Biochemist: The target is a protein-tyrosine-phosphatase from Xanthomonadaceae, or possibly one domain of it.

Its sequence is: MKILMVCMGNICRSPMMEGWLADAIAREPRLAGKVQVDSAAIGAWHVGHPPDPRAIATAARHGIDVATQRARQLRRGDFSGFDLLLFADADTLRDGRALAGGHGDATSDRYLAWADVDGALDLADPYYGDEAGFEAVWRRVVEGGEGVMRRLLREGAA

The starting 77-residue minibinder is: MSEIFKKLLSFFDSEEEMDEEILEEAKKLGHLLPDFIEYVENGEKSDFSEKEKKMLKSQLKAYAEYLENKKKKKAEQ

A model of the two together, with the target as the first chain:
């Protein structure tokens, strides 16, 4: 099973979503080696860049290393190359589905919606915020990731 | 925070050109601080909004903290 995390720039939210889930998958014997995780951006502004230093620092405070990730742009082919595309918010989901134009068989949804978590279902964009904003987004990334893990274990990764 | 990062942070409010030694250090970090390097190499600091400057300062502080914590964890092994 292949999962793609998508946000606008692929330097703040989706690197943290990818990093947390990849670590959780690797530590879960029922899923390890059966689920692969990647991330991508709607926009091209940061292609080739590492994650934002604030995302790197935030994830590292929680034991997750995302520093080696590099941003890439979402492609139409990702909708056939991945089984599940999870978008940071409603706007990126809409833009991703428009790019797909009905191409591919991948399931697409908002990350927090697919995770079936309580509260607001958009991950706030922390780019113009401060460290507290990144910690708040990290907390929601973790809650969403835990929901994704529960759903994968309940429904199976096959 | 290291003395180098303090000098990099002070550049945002300086009218002076960045010290050559500090610029060389900043360029070595450039692959992880691409926005900051663009700010330094763009000779027109007025082209950056206060919101953008605040964001760049936040990135620099976070990276300095990350490097400090990484050194601390390595020393604890």

What is the site like?

Structural biologist: Target residues P53, R54, I56, A57, A60 and R61 form a helical face, flanked by loops carrying H49, P50, D52, D65, A67, Y127 and Y128. The binder meets it mainly with its fourth helix. All structures here are computed, as is every verdict on whether binding rises, falls or holds. Each step is compared with the reference, the best design so far.

Biochemist: The first step is D35S/K51M/S58R. Binder K51 rests on target Y128, while D35 grazes target Y127 and S58 grazes target R54, G129 and D130. Will the target be bound less tightly?

Structural biologist: Yes, far less tightly, the prediction says, and no reliable pose emerges. An arginine beside target R54 could bring crowding and repulsion, but three changes share the blame.

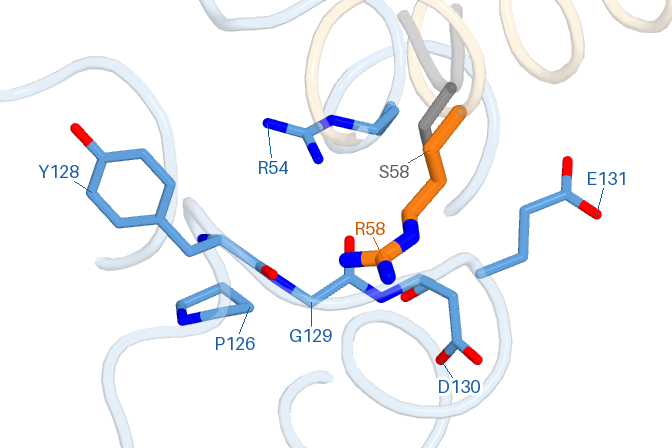
S58R, overlaid on the earlier pose, near target R54 and D130, with the old side chain gray, the new one orange and target residues blue. Here and below, any dashes link polar atoms that lie close in one sampled model; the text counts only contacts that most of the models share.

Biochemist: Binder M55 lies against target R54 and Y127, and binder A62 against that same arginine. What does M55R/A62G do to affinity?

Structural biologist: It reduces predicted affinity and leaves the pose uncertain. Methionine can nestle against an arginine without repelling it, so a positive charge there is a plausible problem, though the glycine may contribute.

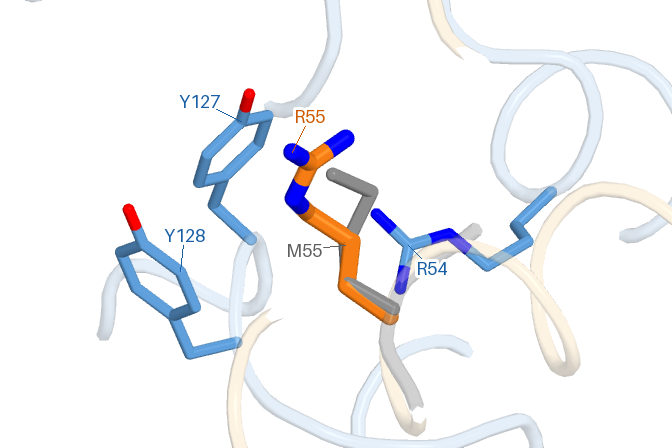
M55R with target R54, Y127 and Y128.

Biochemist: Is P34K/K51M a stronger binder than the reference? Binder P34 sits against target H49, and K51 against target Y128.

Structural biologist: No, it is predicted to be much weaker, with no dependable placement. Losing proline's rigid ring might loosen the third helix's fit, but the two changes cannot be separated.

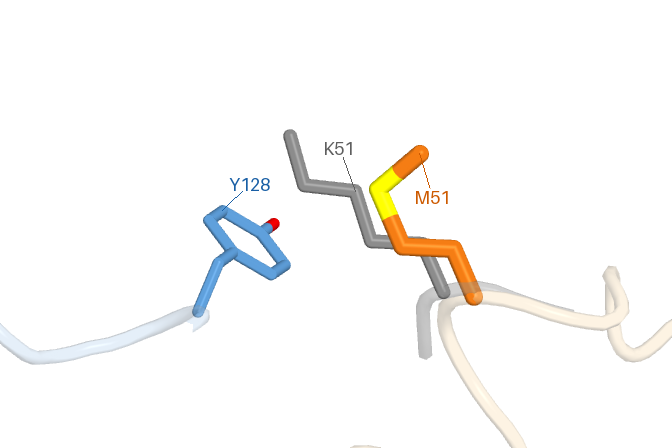
K51M beside target Y128, overlaid on the earlier pose.

Biochemist: K51E/S58Y replaces the binder's lysine on target Y128 and its serine skimming target R54. Does the grip loosen?

Structural biologist: Yes, sharply, in the prediction, and the pose is unresolved. Tyrosine may be too big for the serine's space, or the charge reversal may hurt.

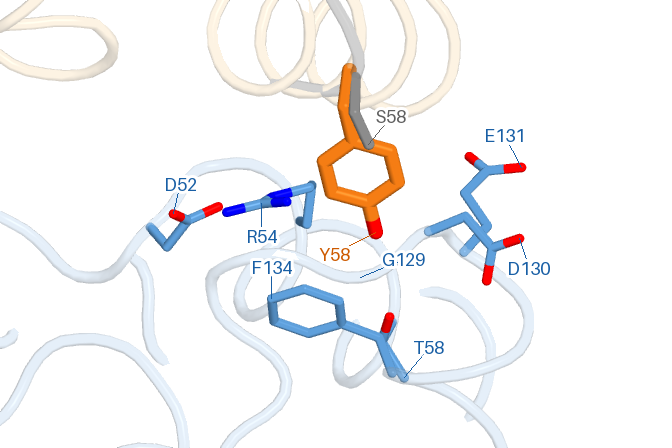
S58Y, overlaid on the earlier pose, among target R54, D130, E131 and F134.

Biochemist: Binder N69, on the fourth helix, has no consistent target contact. What does N69I do to affinity?

Structural biologist: It raises predicted affinity, and this becomes the reference. The isoleucine packs against target A60 and R61, probably because a hydrophobic side chain suits an alanine methyl and an arginine's hydrocarbon stem. Binder A62, E65 and Y66 also gain packing on target P53, R61 and A67, respectively.

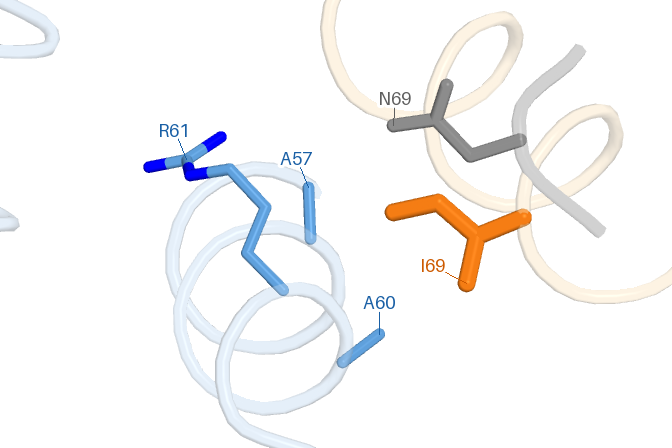
N69I with target A57, A60 and R61.

Biochemist: Binder P34 now touches target H49 and P50. Binder E65 forms a salt bridge with target R61, though it is near the like-charged target E131. Is P34D/E65Y stronger?

Structural biologist: No, far weaker as modelled, without a trustworthy pose. It gives up both the proline and the salt bridge, and either loss could matter.

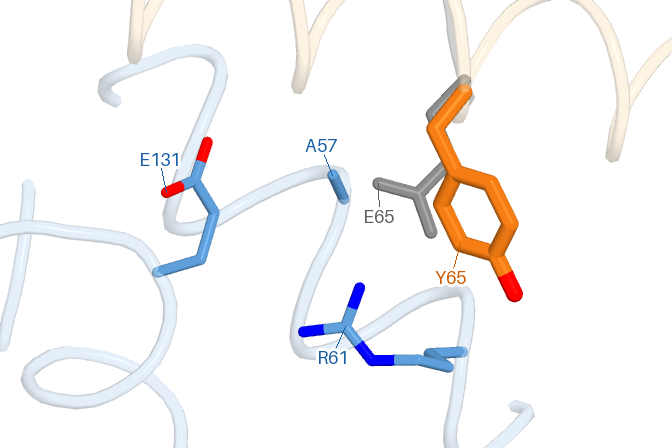
E65Y with target A57, R61 and E131.

Biochemist: Binder L32, in a loop, leans on target P50, and S58 just brushes target R54. Will the target be held less tightly after L32V/S58G?

Structural biologist: No, more tightly by prediction, so both changes are kept. The valine only grazes target P50 and P53, the glycine still brushes R54, and binder L33 now packs on P53. Smaller side chains may let the surfaces settle together, though neither change earns the credit alone.

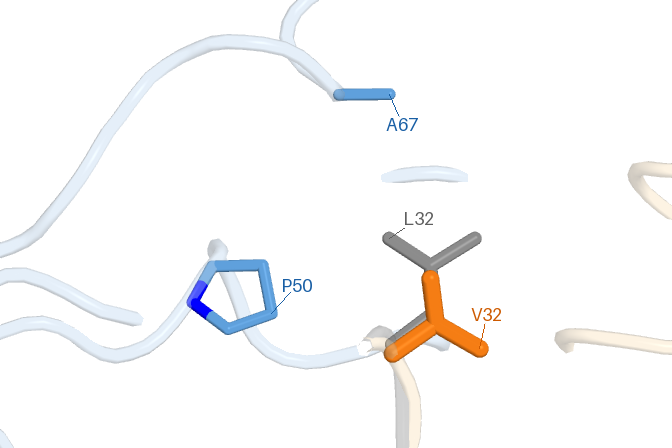
L32V with target P50 and A67.

Biochemist: What does K51V alone do to affinity, given that the binder's lysine lies on target Y128?

Structural biologist: It leaves predicted affinity about the same, and the reference stands. Valine hardly reaches Y128, so neither the charge nor the full contact seems essential. The earlier losses may owe more to the accompanying changes.

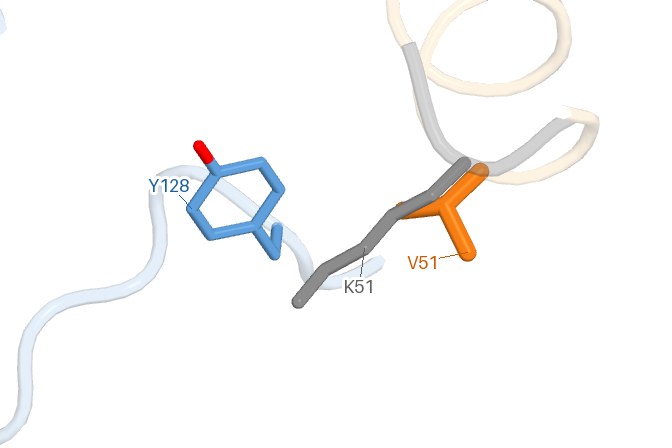
K51V beside target Y128.

Biochemist: Is K51A/M55F/E65N stronger than the reference? Those binder residues currently contact target Y128, Y127 and R61, respectively.

Structural biologist: No, much weaker computationally, with no convincing pose. Since position 51 tolerates valine, I suspect the rigid ring replacing methionine or the lost salt bridge, but neither is isolated.

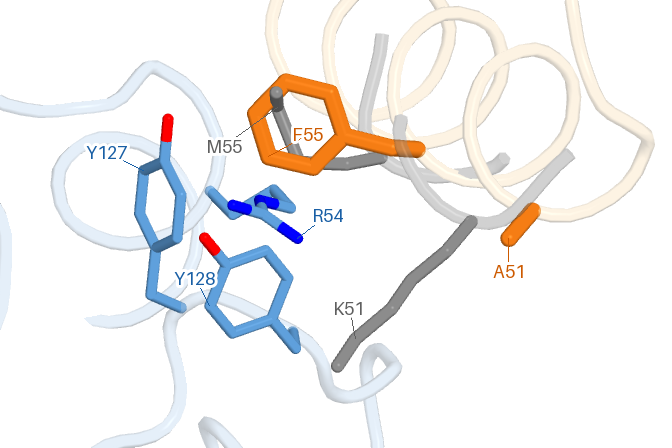
M55F and K51A with target R54, Y127 and Y128.

Biochemist: Binder Q59 hydrogen-bonds to target D52 and packs against target D52, P53 and R54. Binder A62 touches the last two. Does Q59G/A62L weaken the hold?

Structural biologist: Yes, the expected loss is large, and the binder has no clear placement. Glycine cannot supply glutamine's side-chain hydrogen bond or packing, and leucine may crowd the target helix.

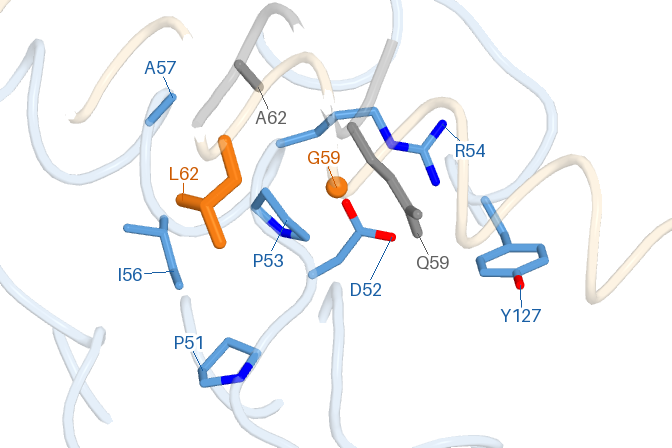
Q59G and A62L, overlaid on the earlier pose, near target D52, P53, R54 and A57.

Biochemist: What does D35E/F48W/A62G do to affinity? Binder D35 is near the like-charged target D52, F48 is in a loop with no regular target contact, and A62 sits on target P53 and R54.

Structural biologist: It raises computed affinity, and all three join the reference. Binder E35 remains near target D52 but packs on and hydrogen-bonds to target Y127, perhaps thanks to its extra reach. W48 has no lasting contact, and G62 skims target P53 and A57. Binder K54 gains target D130, while binder Y66 loses target A57. Credit is shared, but glycine's acceptability here makes M55R the likelier culprit earlier.

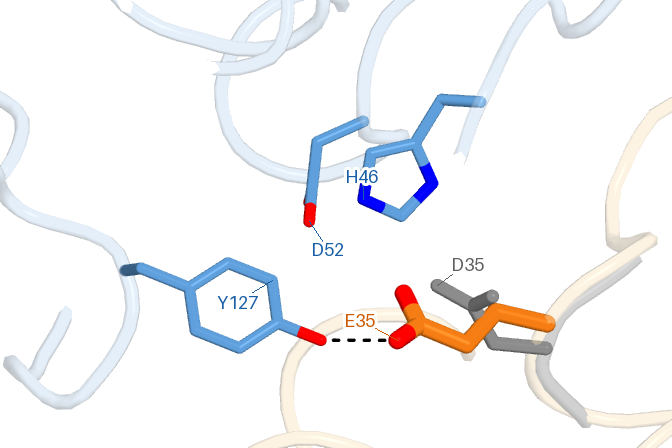
D35E with target H46, D52 and Y127.

Biochemist: Binder E52 and K70, both on the fourth helix, lack steady target contacts. Is E52D/K70Q stronger?

Structural biologist: No, it is predicted to be weaker. The new aspartate hydrogen-bonds to target Y128 and the glutamine grazes target D65, while binder K54 loses target D130. An added hydrogen bond guarantees nothing; aspartate's poorer fit in helices might outweigh it.

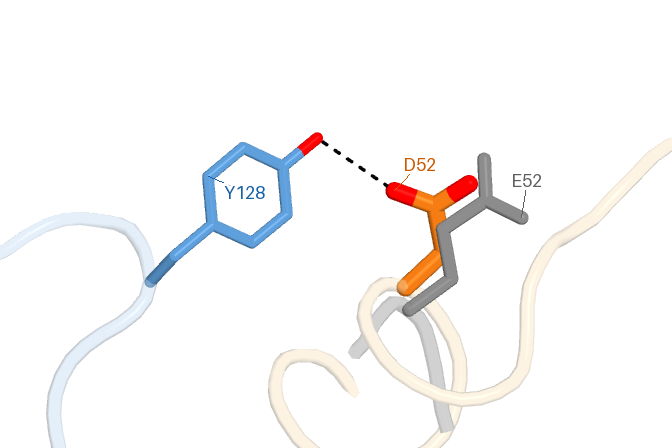
E52D beside target Y128.

Biochemist: S10E/K70Q pairs that glutamine with a change in the binder's first helix. Neither old residue consistently touches the target. Is it bound less tightly?

Structural biologist: No, about equally tightly in the model, so the reference stays. Binder E10 makes no stable contact, and Q70 again brushes target D65. That points toward E52D as the previous step's problem.

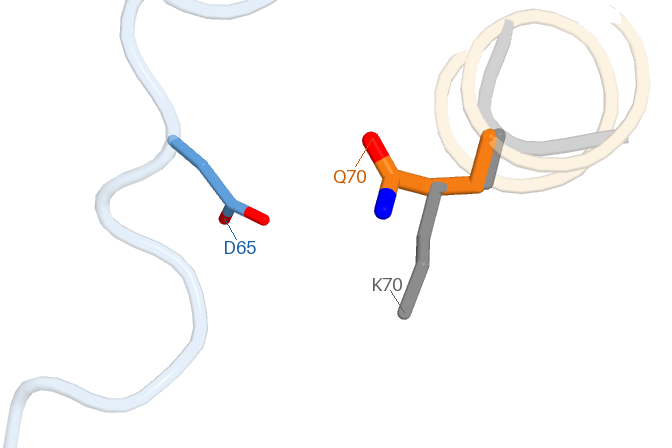
K70Q beside target D65.

Biochemist: And what does D47E/K70Q/E76A do? Binder D47 is in a loop, K70 and E76 lie late in the fourth helix, and none holds a target contact.

Structural biologist: It leaves expected affinity essentially unchanged, and nothing is kept. Only Q70 reaches the target, lightly, at D65. These positions appear peripheral.

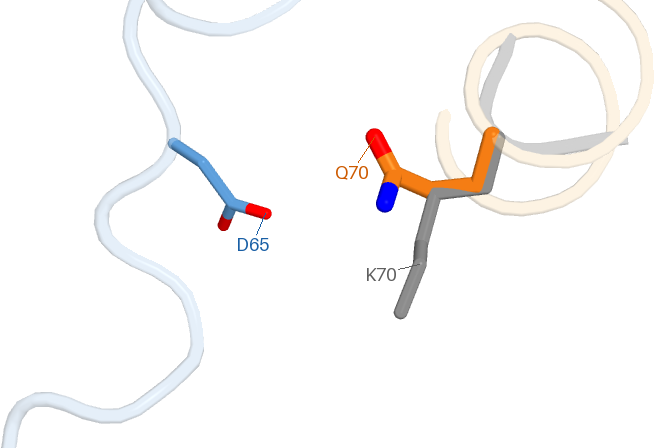
K70Q in this variant, next to target D65.

Biochemist: Binder E38 grazes target H49, and G62 grazes target P53 and A57. Binder Y66 covers target I56, A60, D65 and A67, and hydrogen-bonds to that aspartate. Is E38Y/G62Y/Y66N stronger?

Structural biologist: No, far weaker by prediction, with no credible pose. Asparagine cannot match tyrosine's broad surface, and a ring at 62 probably collides with the target helix, although the three effects are entangled.

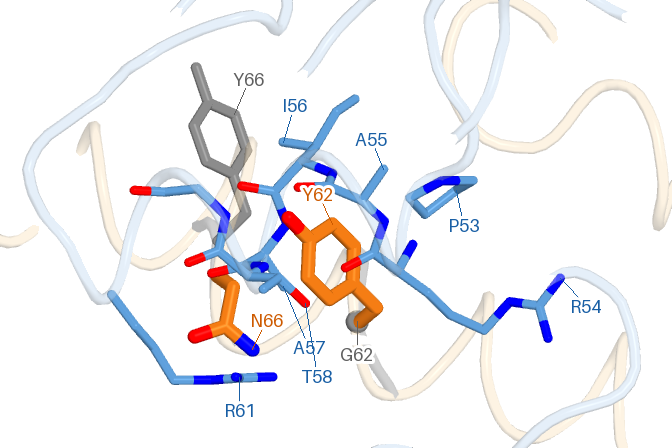
Y66N and G62Y, overlaid on the earlier pose, near target P53, R54, I56 and A57.

Biochemist: Binder E24, in the second helix, and L60, in the fourth, have no persistent target contacts. Will E24K/L60V loosen binding?

Structural biologist: No, predicted binding tightens, and both are kept. Neither new residue engages the target, and binder K54 loses target D130, so the contacts do not explain the gain.

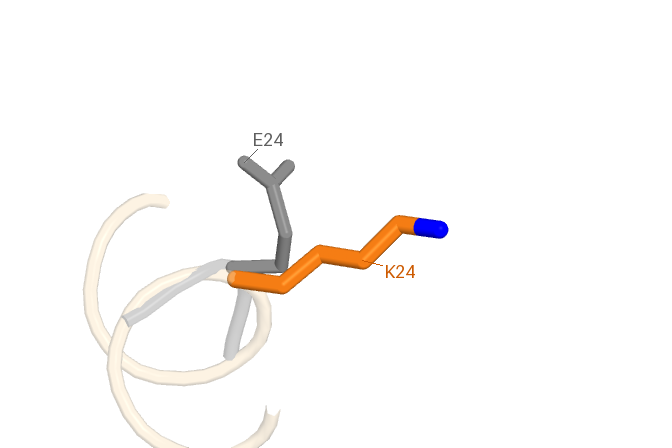
E24K, with no target residue near enough to draw.

Biochemist: Which design is best overall?

Structural biologist: That last one, carrying E24K/L32V/D35E/F48W/S58G/L60V/A62G/N69I. It is predicted to bind far better than the start, with a confidently modelled interface.

Its sequence is: MSEIFKKLLSFFDSEEEMDEEILKEAKKLGHVLPEFIEYVENGEKSDWSEKEKKMLKGQVKGYAEYLEIKKKKKAEQ

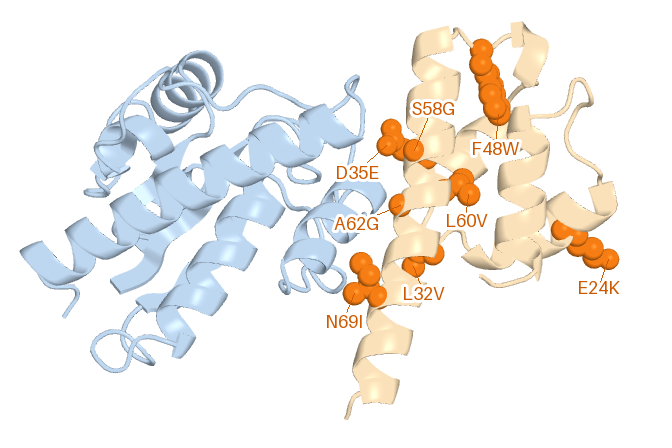
The final complex, with the target pale blue, the binder pale orange and side chains that differ from the start as orange spheres.

Biochemist: So what does this target want from a binder?

Structural biologist: The predictions favor hydrophobic cover along the target helix: binder L33 and Y63 on target P53, Y66 across target I56, A60 and A67, and I69 on target A60 and R61, the only gain traced to one change. They also favor binder P34 against target H49 and P50, and a flexible, uncharged M55 between target R54 and Y127.

The polar anchors are binder Q59 to target D52, E35 to target Y127, Y66 to target D65, and the acidic E65 to target R61. Binder position 51, by target Y128, accepts lysine or valine.

The predictions favor keeping binder positions 58 and 62 small. They argue against positive charge beside target R54, aspartate at binder position 52, and replacing binder P34, M55, Q59, E65 or Y66, though each of those warnings rests on changes made in combination.